# Editing a nanobody against a Roadblock/LAMTOR2 domain protein

The target was a Roadblock/LAMTOR2 domain-containing protein from Gemmatimonadetes: MRTGAFEDLLNQVMRFPGVRGALVVAIRDGLVVDGRVHVGVHGEAVAALAASLYRRACRATGAKRGQGRTLELDAEEGRILIAGKDDLALMAVLERRANAGQARLAVRRAAQKLGKTGRE

The starting nanobody, numbered sequentially rather than by an antibody scheme, was: QVQLQESGGGLVQAGGSLRLSCAASGRTDSIYSMAWFRQTPGKEREFVAAISWRGGRTLYADSVKGRLTISRGNAKNTVSLQMNVLKPDDTAVYYCAANALSGGNFSRYWGQGTQVTVSS

Predicted complex (target, then binder):
Amino acid sequence: MRTGAFEDLLNQVMRFPGVRGALVVAIRDGLVVDGRVHVGVHGEAVAALAASLYRRACRATGAKRGQGRTLELDAEEGRILIAGKDDLALMAVLERRANAGQARLAVRRAAQKLGKTGRE
Amino acid sequence: QVQLQESGGGLVQAGGSLRLSCAASGRTDSIYSMAWFRQTPGKEREFVAAISWRGGRTLYADSVKGRLTISRGNAKNTVSLQMNVLKPDDTAVYYCAANALSGGNFSRYWGQGTQVTVSS
């Protein structure tokens, strides 16, 4: 079964080498709307973390609703990229050796399309 | 391992109402959330609404807020989409989706779709 705005966005992110998972989550409460993960990725925990961190970062920096932000978390075992738009965030889980530059661009571009549901 | 069957679609005049239903069968124990998406010819599938399986928390696309309501159905393993004040722009095939999270693994299941046509 294919297609849809989230399916295409997730596929675009998952295509990059080293990407272990991609999820679309509701920023307010971490509700998983769509996603793909490889075995071993804790999608529920990662979704909750992504939503929480995104909300905190936006509050701390004074970000307005509707203005996209991108966050990166570097850890010993990998990297998490989080990009939000309106009520949704797209996140990617990368293994440590992944080329974050290309994935970062892909995640940012995909997140800009999250709010296209008949607005603007 | 999860089968979804939509029902309740049909033809309705603008301003009218429809209630869609989606029944999940098979291995439903790991379903975390369910969602409705819709697709018009020539366009990508778009998110409509989602609901958490246990908590009843919901998320709506801005284009449908106030008009469409997702809820758990009366029958076990069902969700409903109450559609009020329908507009011609709501014409689409509506797909039910189930998100399952088990041991950190994410799986997405789709129904076959049900046609909703709103005439002016």

All structures and outcomes below were computed, and none was confirmed by experiment.

## 1. A50R/G104E

The binder's A50 (CDR2) lightly touched target L31, and its G104 (CDR3) grazed target V37, V41 and H42. Upon A50R/G104E, the complex was predicted to form less readily. No reliable pose emerged, but two large, charged side chains may have fitted poorly against mostly nonpolar neighbors. The parent sequence, meaning the best design so far, stayed unchanged.

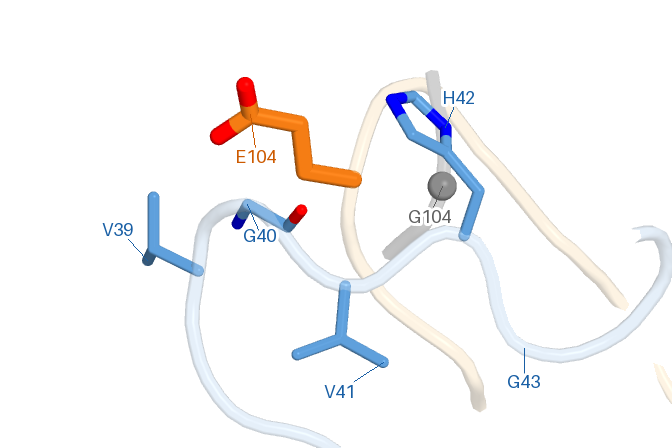
G104E near target V39 to G43, with the old side chain gray, the new one orange and target residues blue. Here and below, any dashes link polar atoms that lie close in one sampled model; the description keeps to bonds found in a majority of the models.

## 2. R57H/T58Q

In CDR2, R57 made a salt bridge with target D29, while T58 brushed target L31. When R57H/T58Q was introduced into the parent sequence, predicted binding weakened, and the pair was dropped. The mutant could not be placed with confidence. Histidine, shorter and mostly neutral, probably could not keep the salt bridge, although T58Q may also have contributed.

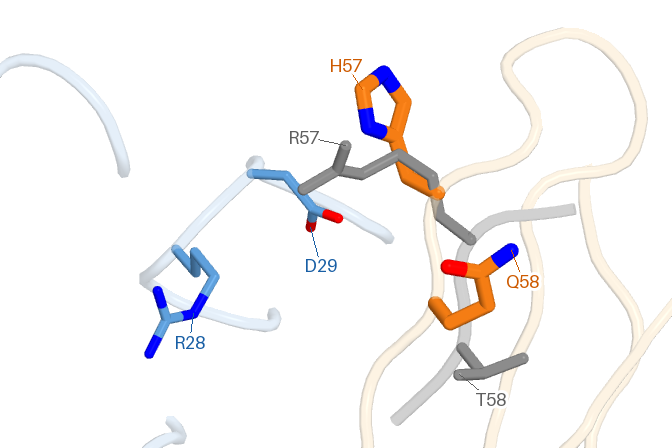
R57H/T58Q beside target R28 and D29.

## 3. N99K/N105A

In CDR3, N99 hydrogen-bonded to the backbone of target V32 and V33, and N105 skimmed target V39 and G40. Carrying N99K/N105A, the binder was impaired in predicted binding, so neither edit was kept. Its new contacts were uncertain. Lysine may have put a charge too near the valines, but the two edits were not separated.

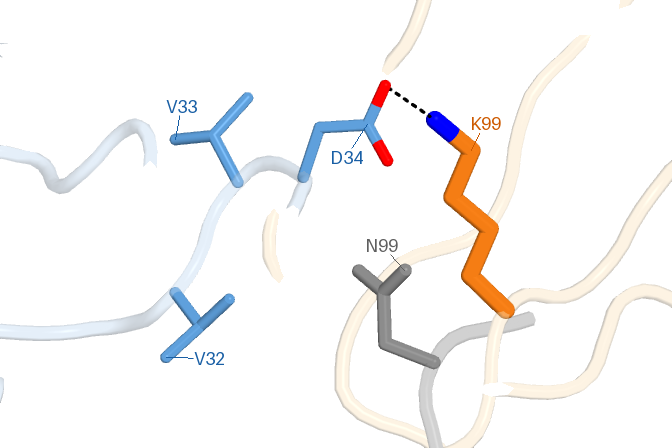
N99K beside target V32, V33 and D34.

## 4. G103W/F106R

The binder's G103 had no steady partner, whereas F106, also in CDR3, lay against target G35, R36 and V37. All told, the G103W/F106R mutant was predicted to bind more weakly and was set aside. With no dependable pose, repulsion from target R36 and crowding by the new tryptophan both remained possible causes.

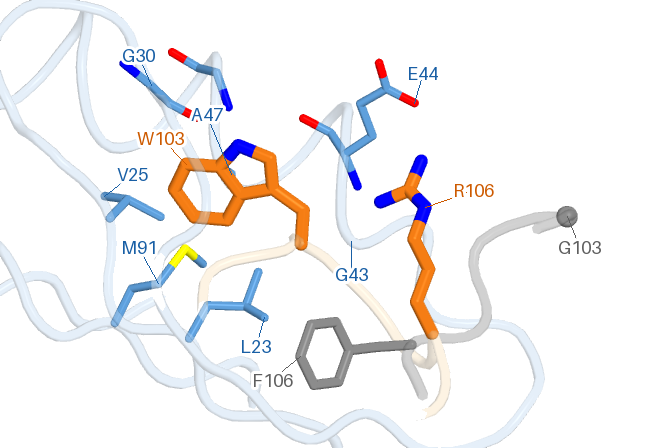
G103W/F106R overlaid on the earlier pose, with target residues including L23, V25, G43 and E44.

## 5. A50D

This edit placed an acid at binder A50, which had only marginal contact with target L31. When A50D was modeled, the complex was destabilized, and alanine stayed. No clear pose resulted, but a carboxylate is costly to shield from water, and the nearby leucine likely offered nothing in return.

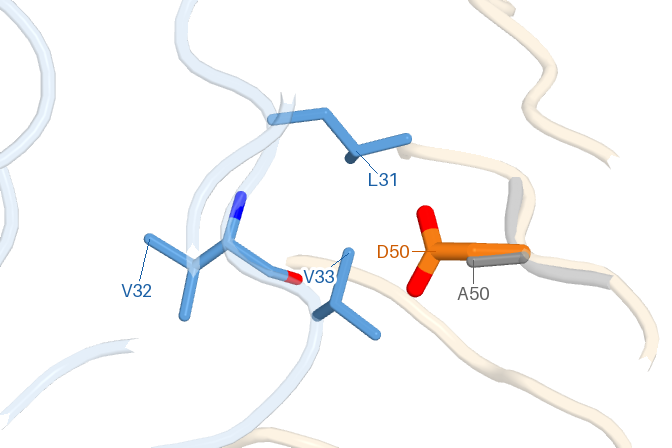
A50D overlaid on the earlier pose, near target L31, V32 and V33.

## 6. S52D

S52, in CDR2, only just reached target L31. After S52D, the binder showed a predicted gain in affinity and became the parent sequence. D52 still only grazed L31, and a salt bridge between binder D62 and target R119 disappeared, so the contacts did not explain the gain.

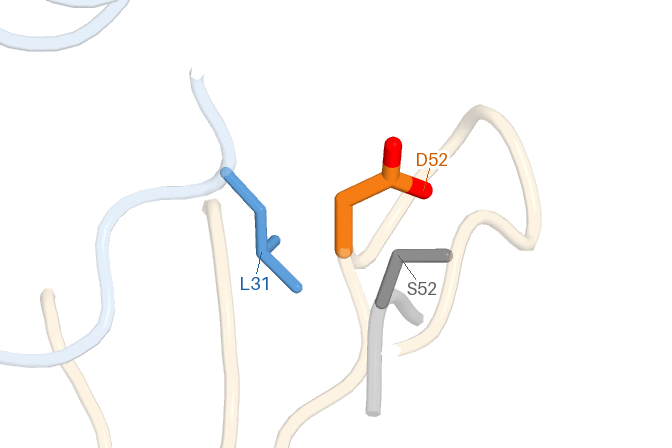
S52D beside target L31.

## 7. S33A/D52S

S33, in CDR1, hydrogen-bonded to the backbone of target V32, and binder D52 brushed target L31. Upon S33A/D52S, the modeled complex formed less readily, and the mutant was discarded. Its pose was unresolved. Undoing the favorable S52D edit could have sufficed for the loss, leaving the cost of removing the S33 hydroxyl unknown.

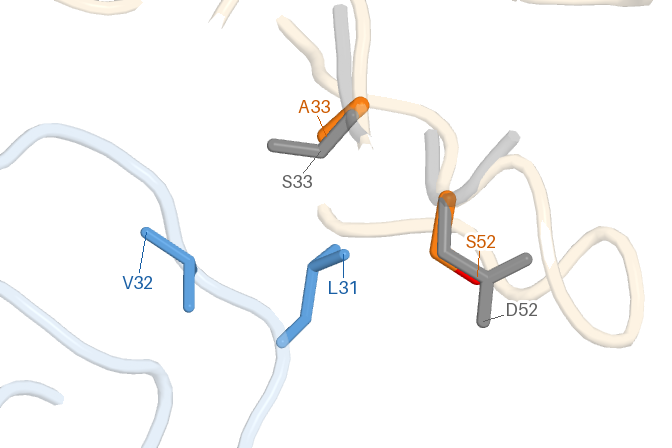
S33A/D52S overlaid on the earlier pose, near target L31 and V32.

## 8. I51P/F106L

I51, in CDR2, made glancing contact with target L31, while binder F106 rested on target G35, R36 and V37. When I51P/F106L was introduced, predicted binding was greatly weakened, and the parent sequence stood. No trustworthy pose was found. Proline removes a backbone hydrogen-bond donor and may have distorted CDR2, though this pair could not show which edit was responsible.

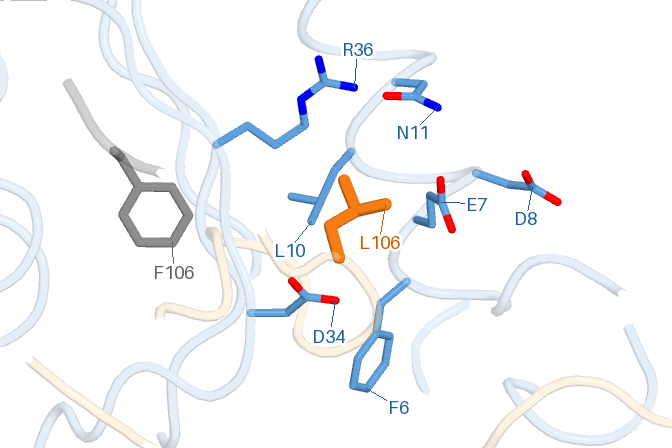
F106L overlaid on the earlier pose, with target residues including F6, L10, D34 and R36.

## 9. F106P/R108W

In CDR3, F106 covered target G35 to V37, and R108 lay against target D34 in a salt bridge. Carrying F106P/R108W, the binder was severely impaired in predicted binding, and both edits were dropped. The new contacts could not be assigned. Tryptophan cannot replace a charge pair, and proline may also have bent the loop.

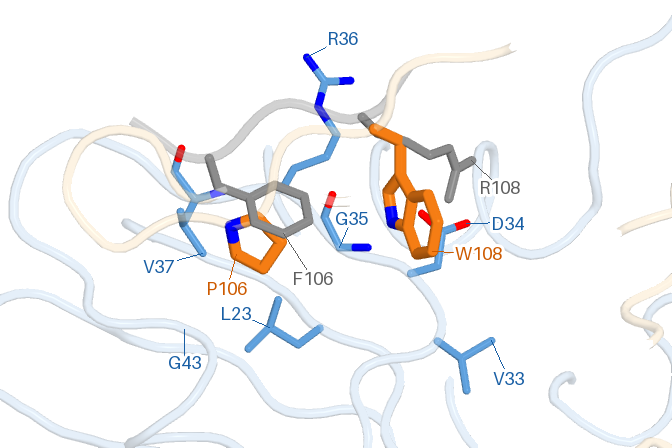
F106P/R108W overlaid on the earlier pose, near target V33 to V37.

## 10. F106V

Here the binder's F106, with its ring against target G35, R36 and V37, was changed alone. All told, the F106V mutant was expected to bind more weakly and was not kept. Its placement was uncertain, but valine, short and branched close to the backbone, may have lacked the reach for this surface.

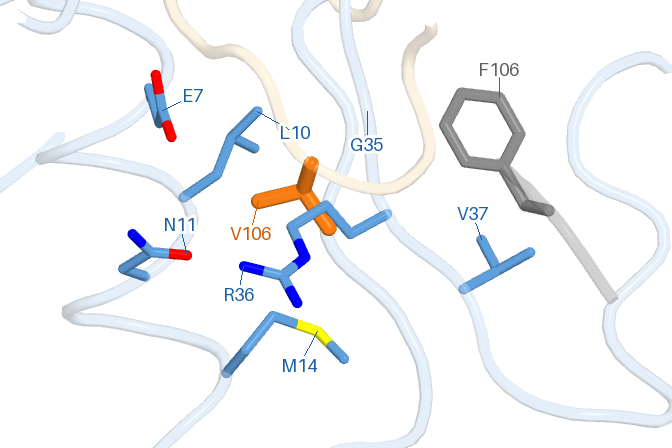
F106V overlaid on the earlier pose, with target residues including L10, G35, R36 and V37.

## 11. F106R/R108K

These edits replaced binder F106, which leaned on target G35 to V37, and binder R108, the salt-bridge partner of target D34. When F106R/R108K was modeled, the complex was strongly destabilized, leaving the parent sequence in place. No credible pose emerged. Lysine preserved the charge at 108, so a new positive charge near target R36 was a plausible, unproven cause.

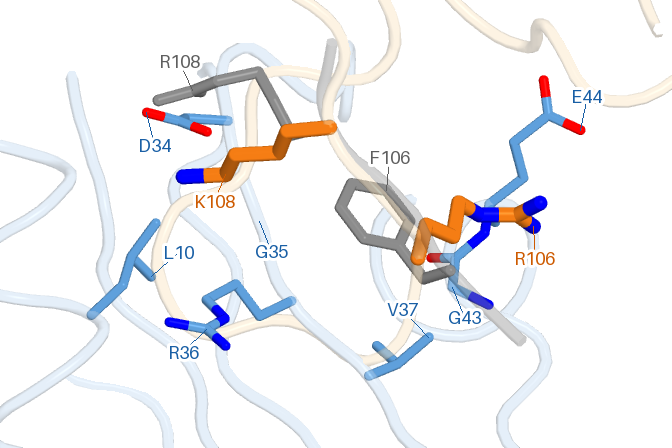
F106R/R108K overlaid on the earlier pose, near target D34 to V37.

## 12. L59V/F106L

L59, in CDR2, sat against target A26, and binder F106 against target G35, R36 and V37. After L59V/F106L, the binder showed a large predicted gain in affinity, and both edits joined S52D in the parent sequence.

V59 contacted target A26 and L88, while L106 retained only target G35. Elsewhere, binder F47 gained packing with target L88, binder A50 with target V33, and binder R57 with target L31. Two smaller hydrophobic side chains may have let the whole face settle closer, although neither edit could be credited alone.

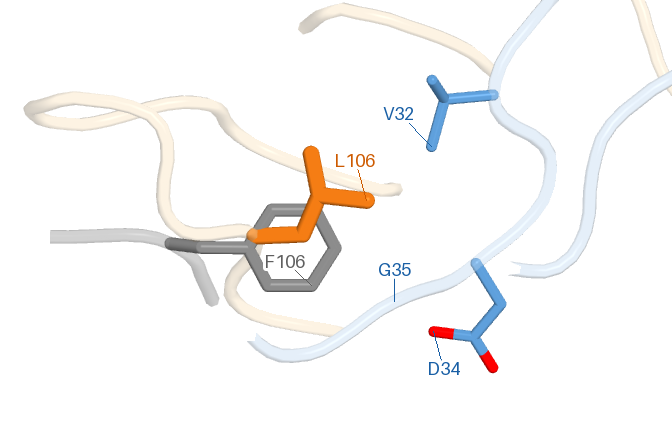
F106L near target V32, D34 and G35, with the old binder overlaid on the new pose.

## 13. I51D

The binder's I51 scarcely touched target L31. Upon I51D, the complex was predicted to form far less readily, so isoleucine stayed. There was no reliable pose to inspect. This position often faces into the nanobody's own core, so aspartate, like proline earlier, may have disturbed the support for CDR2.

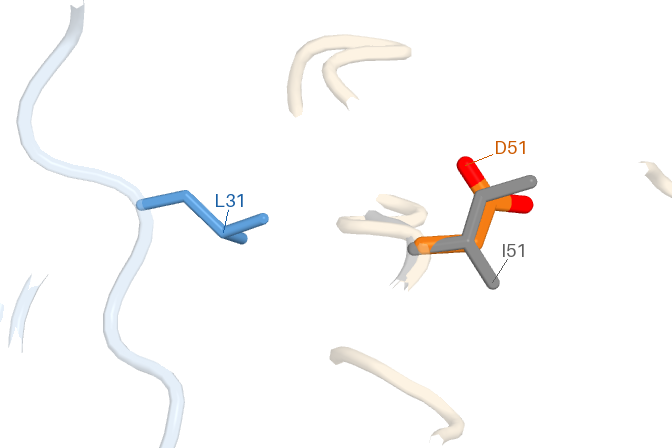
I51D overlaid on the earlier pose, near target L31.

## 14. N105V

Binder N105 now skimmed target V37 and H38. When N105V was introduced into the parent sequence, predicted binding weakened sharply, and the edit was rejected. The pose was undetermined, and such faint contacts did not explain the loss. Asparagine may have allowed a loop shape that valine disfavors.

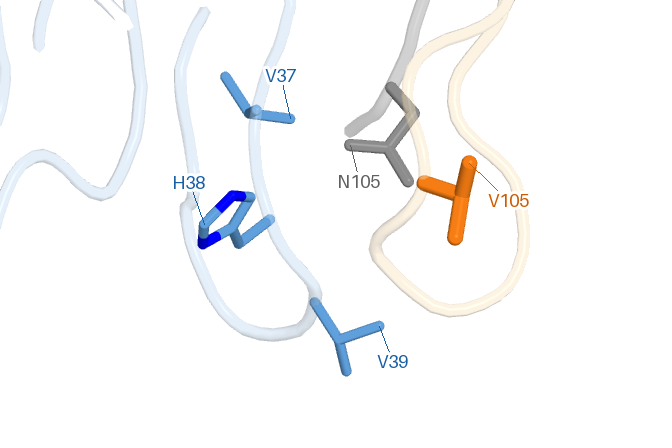
N105V beside target V37, H38 and V39.

## 15. S33Y/L106F

Binder S33 hydrogen-bonded to the backbone of target V32, and binder L106 rested on target G35. Carrying S33Y/L106F, the binder was heavily impaired in predicted binding, and neither edit was retained. No convincing pose remained. Either aromatic ring could have crowded the interface, and tyrosine probably could not reproduce serine's close hydrogen bond.

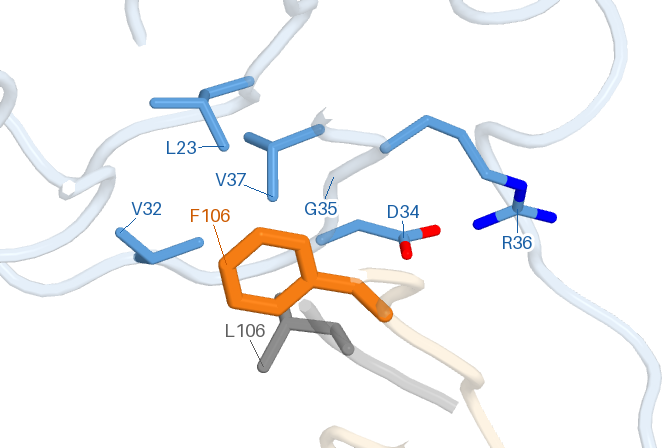
L106F near target L23, V32 and D34 to V37.

## 16. Y32L/G104A

Y32, in CDR1, lay against target L31 and V32 and hydrogen-bonded to the latter's backbone, while binder G104 grazed target V37, V41 and G43. All told, the Y32L/G104A mutant was predicted to bind about as well as the parent sequence, which was kept. L32 only brushed target E44, and A104 lightly touched target V37, H38 and V39. Either tyrosine's contacts were dispensable or alanine made up for them.

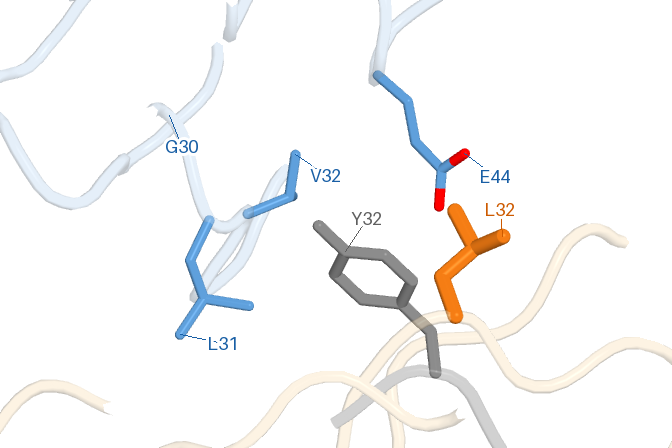
Y32L near target G30, L31, V32 and E44.

## 17. N99L

Binder N99 made a hydrogen bond to the backbone of target V33. When N99L was modeled, the complex was stabilized, and this mutant became the parent sequence.

L99 gave up that bond and packed against target V32 and D34. Binder F37 also gained contact with target A5, while binder R45 and R108 lost their packing with target G4 and D34, respectively. Nonpolar contact along this stretch was probably worth more than the hydrogen bond, which had to compete with water.

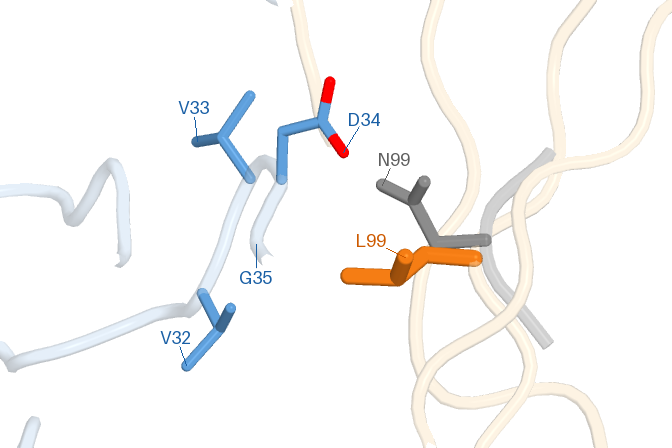
N99L beside target V32 to G35.

## 18. L101M/R108K

In CDR3, L101 just reached target E44, while R108 bonded to the backbone of target V33 and formed a salt bridge with target D34. After L101M/R108K, predicted affinity was roughly level with the parent sequence, which stayed. M101 packed against target V32 and E44. K108 kept the salt bridge and packed against D34, but lost the backbone bond and approached the like charge of target R36. Gains and losses may have canceled.

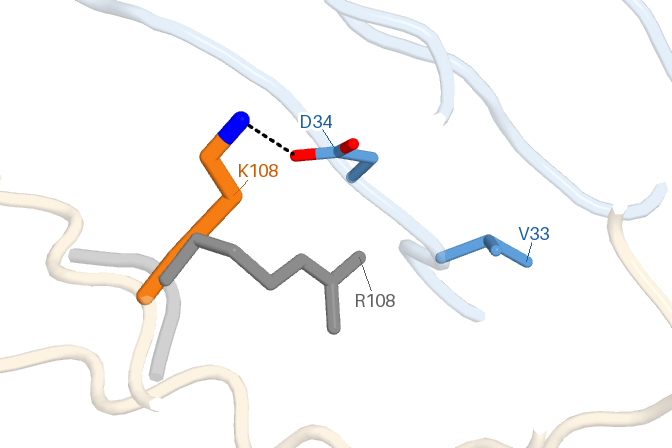
R108K beside target V33 and D34.

## 19. A50K

Binder A50 now sat directly against target V33. Upon A50K, the modeled complex formed far less readily, and the edit was discarded. The mutant had no dependable pose. Consistent with the arginine and aspartate mutants, this snug, nonpolar site seemed unable to accept a larger, charged residue.

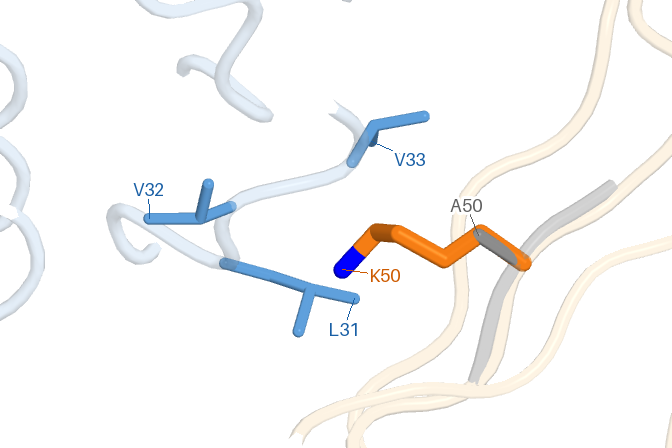
A50K overlaid on the earlier pose, near target L31, V32 and V33.

## What the predictions favored

The best design carried S52D/L59V/N99L/F106L and was predicted to bind far better than the start, with a confidently modeled interface: QVQLQESGGGLVQAGGSLRLSCAASGRTDSIYSMAWFRQTPGKEREFVAAIDWRGGRTVYADSVKGRLTISRGNAKNTVSLQMNVLKPDDTAVYYCAALALSGGNLSRYWGQGTQVTVSS

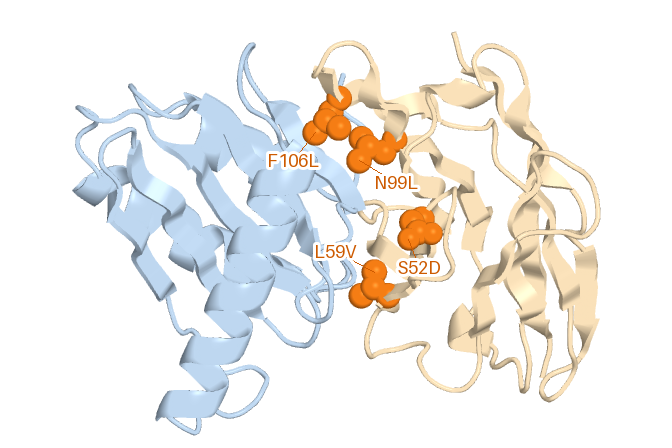
The final complex, with the target pale blue, the binder pale orange and side chains that differ from the start as orange spheres.

The predictions favored compact hydrophobic packing along target L31 to G35 and on target A26 and L88. On the binder, that meant alanine at 50, leucine at 99, and valine at 59 paired with leucine at 106. Framework F37 and F47, never edited, covered target F6 and its surroundings.

Polar contacts accompanied this packing: binder S33 and R57 bonded to the backbone of target V32 and D29, respectively, and a positive residue at binder 108 paired with target D34. Aspartate was preferred to serine at binder 52 for unclear reasons, while binder 32 and 101 tolerated the paired edits tried.

The predictions argued against charge at binder 50, valine at 106, and the replacements tried for I51 and N105, even though those two hardly touched the target. Prolines in the binding loops, arginine at 106 and replacements for S33 or R57 also fared poorly, though only ever tested alongside another edit.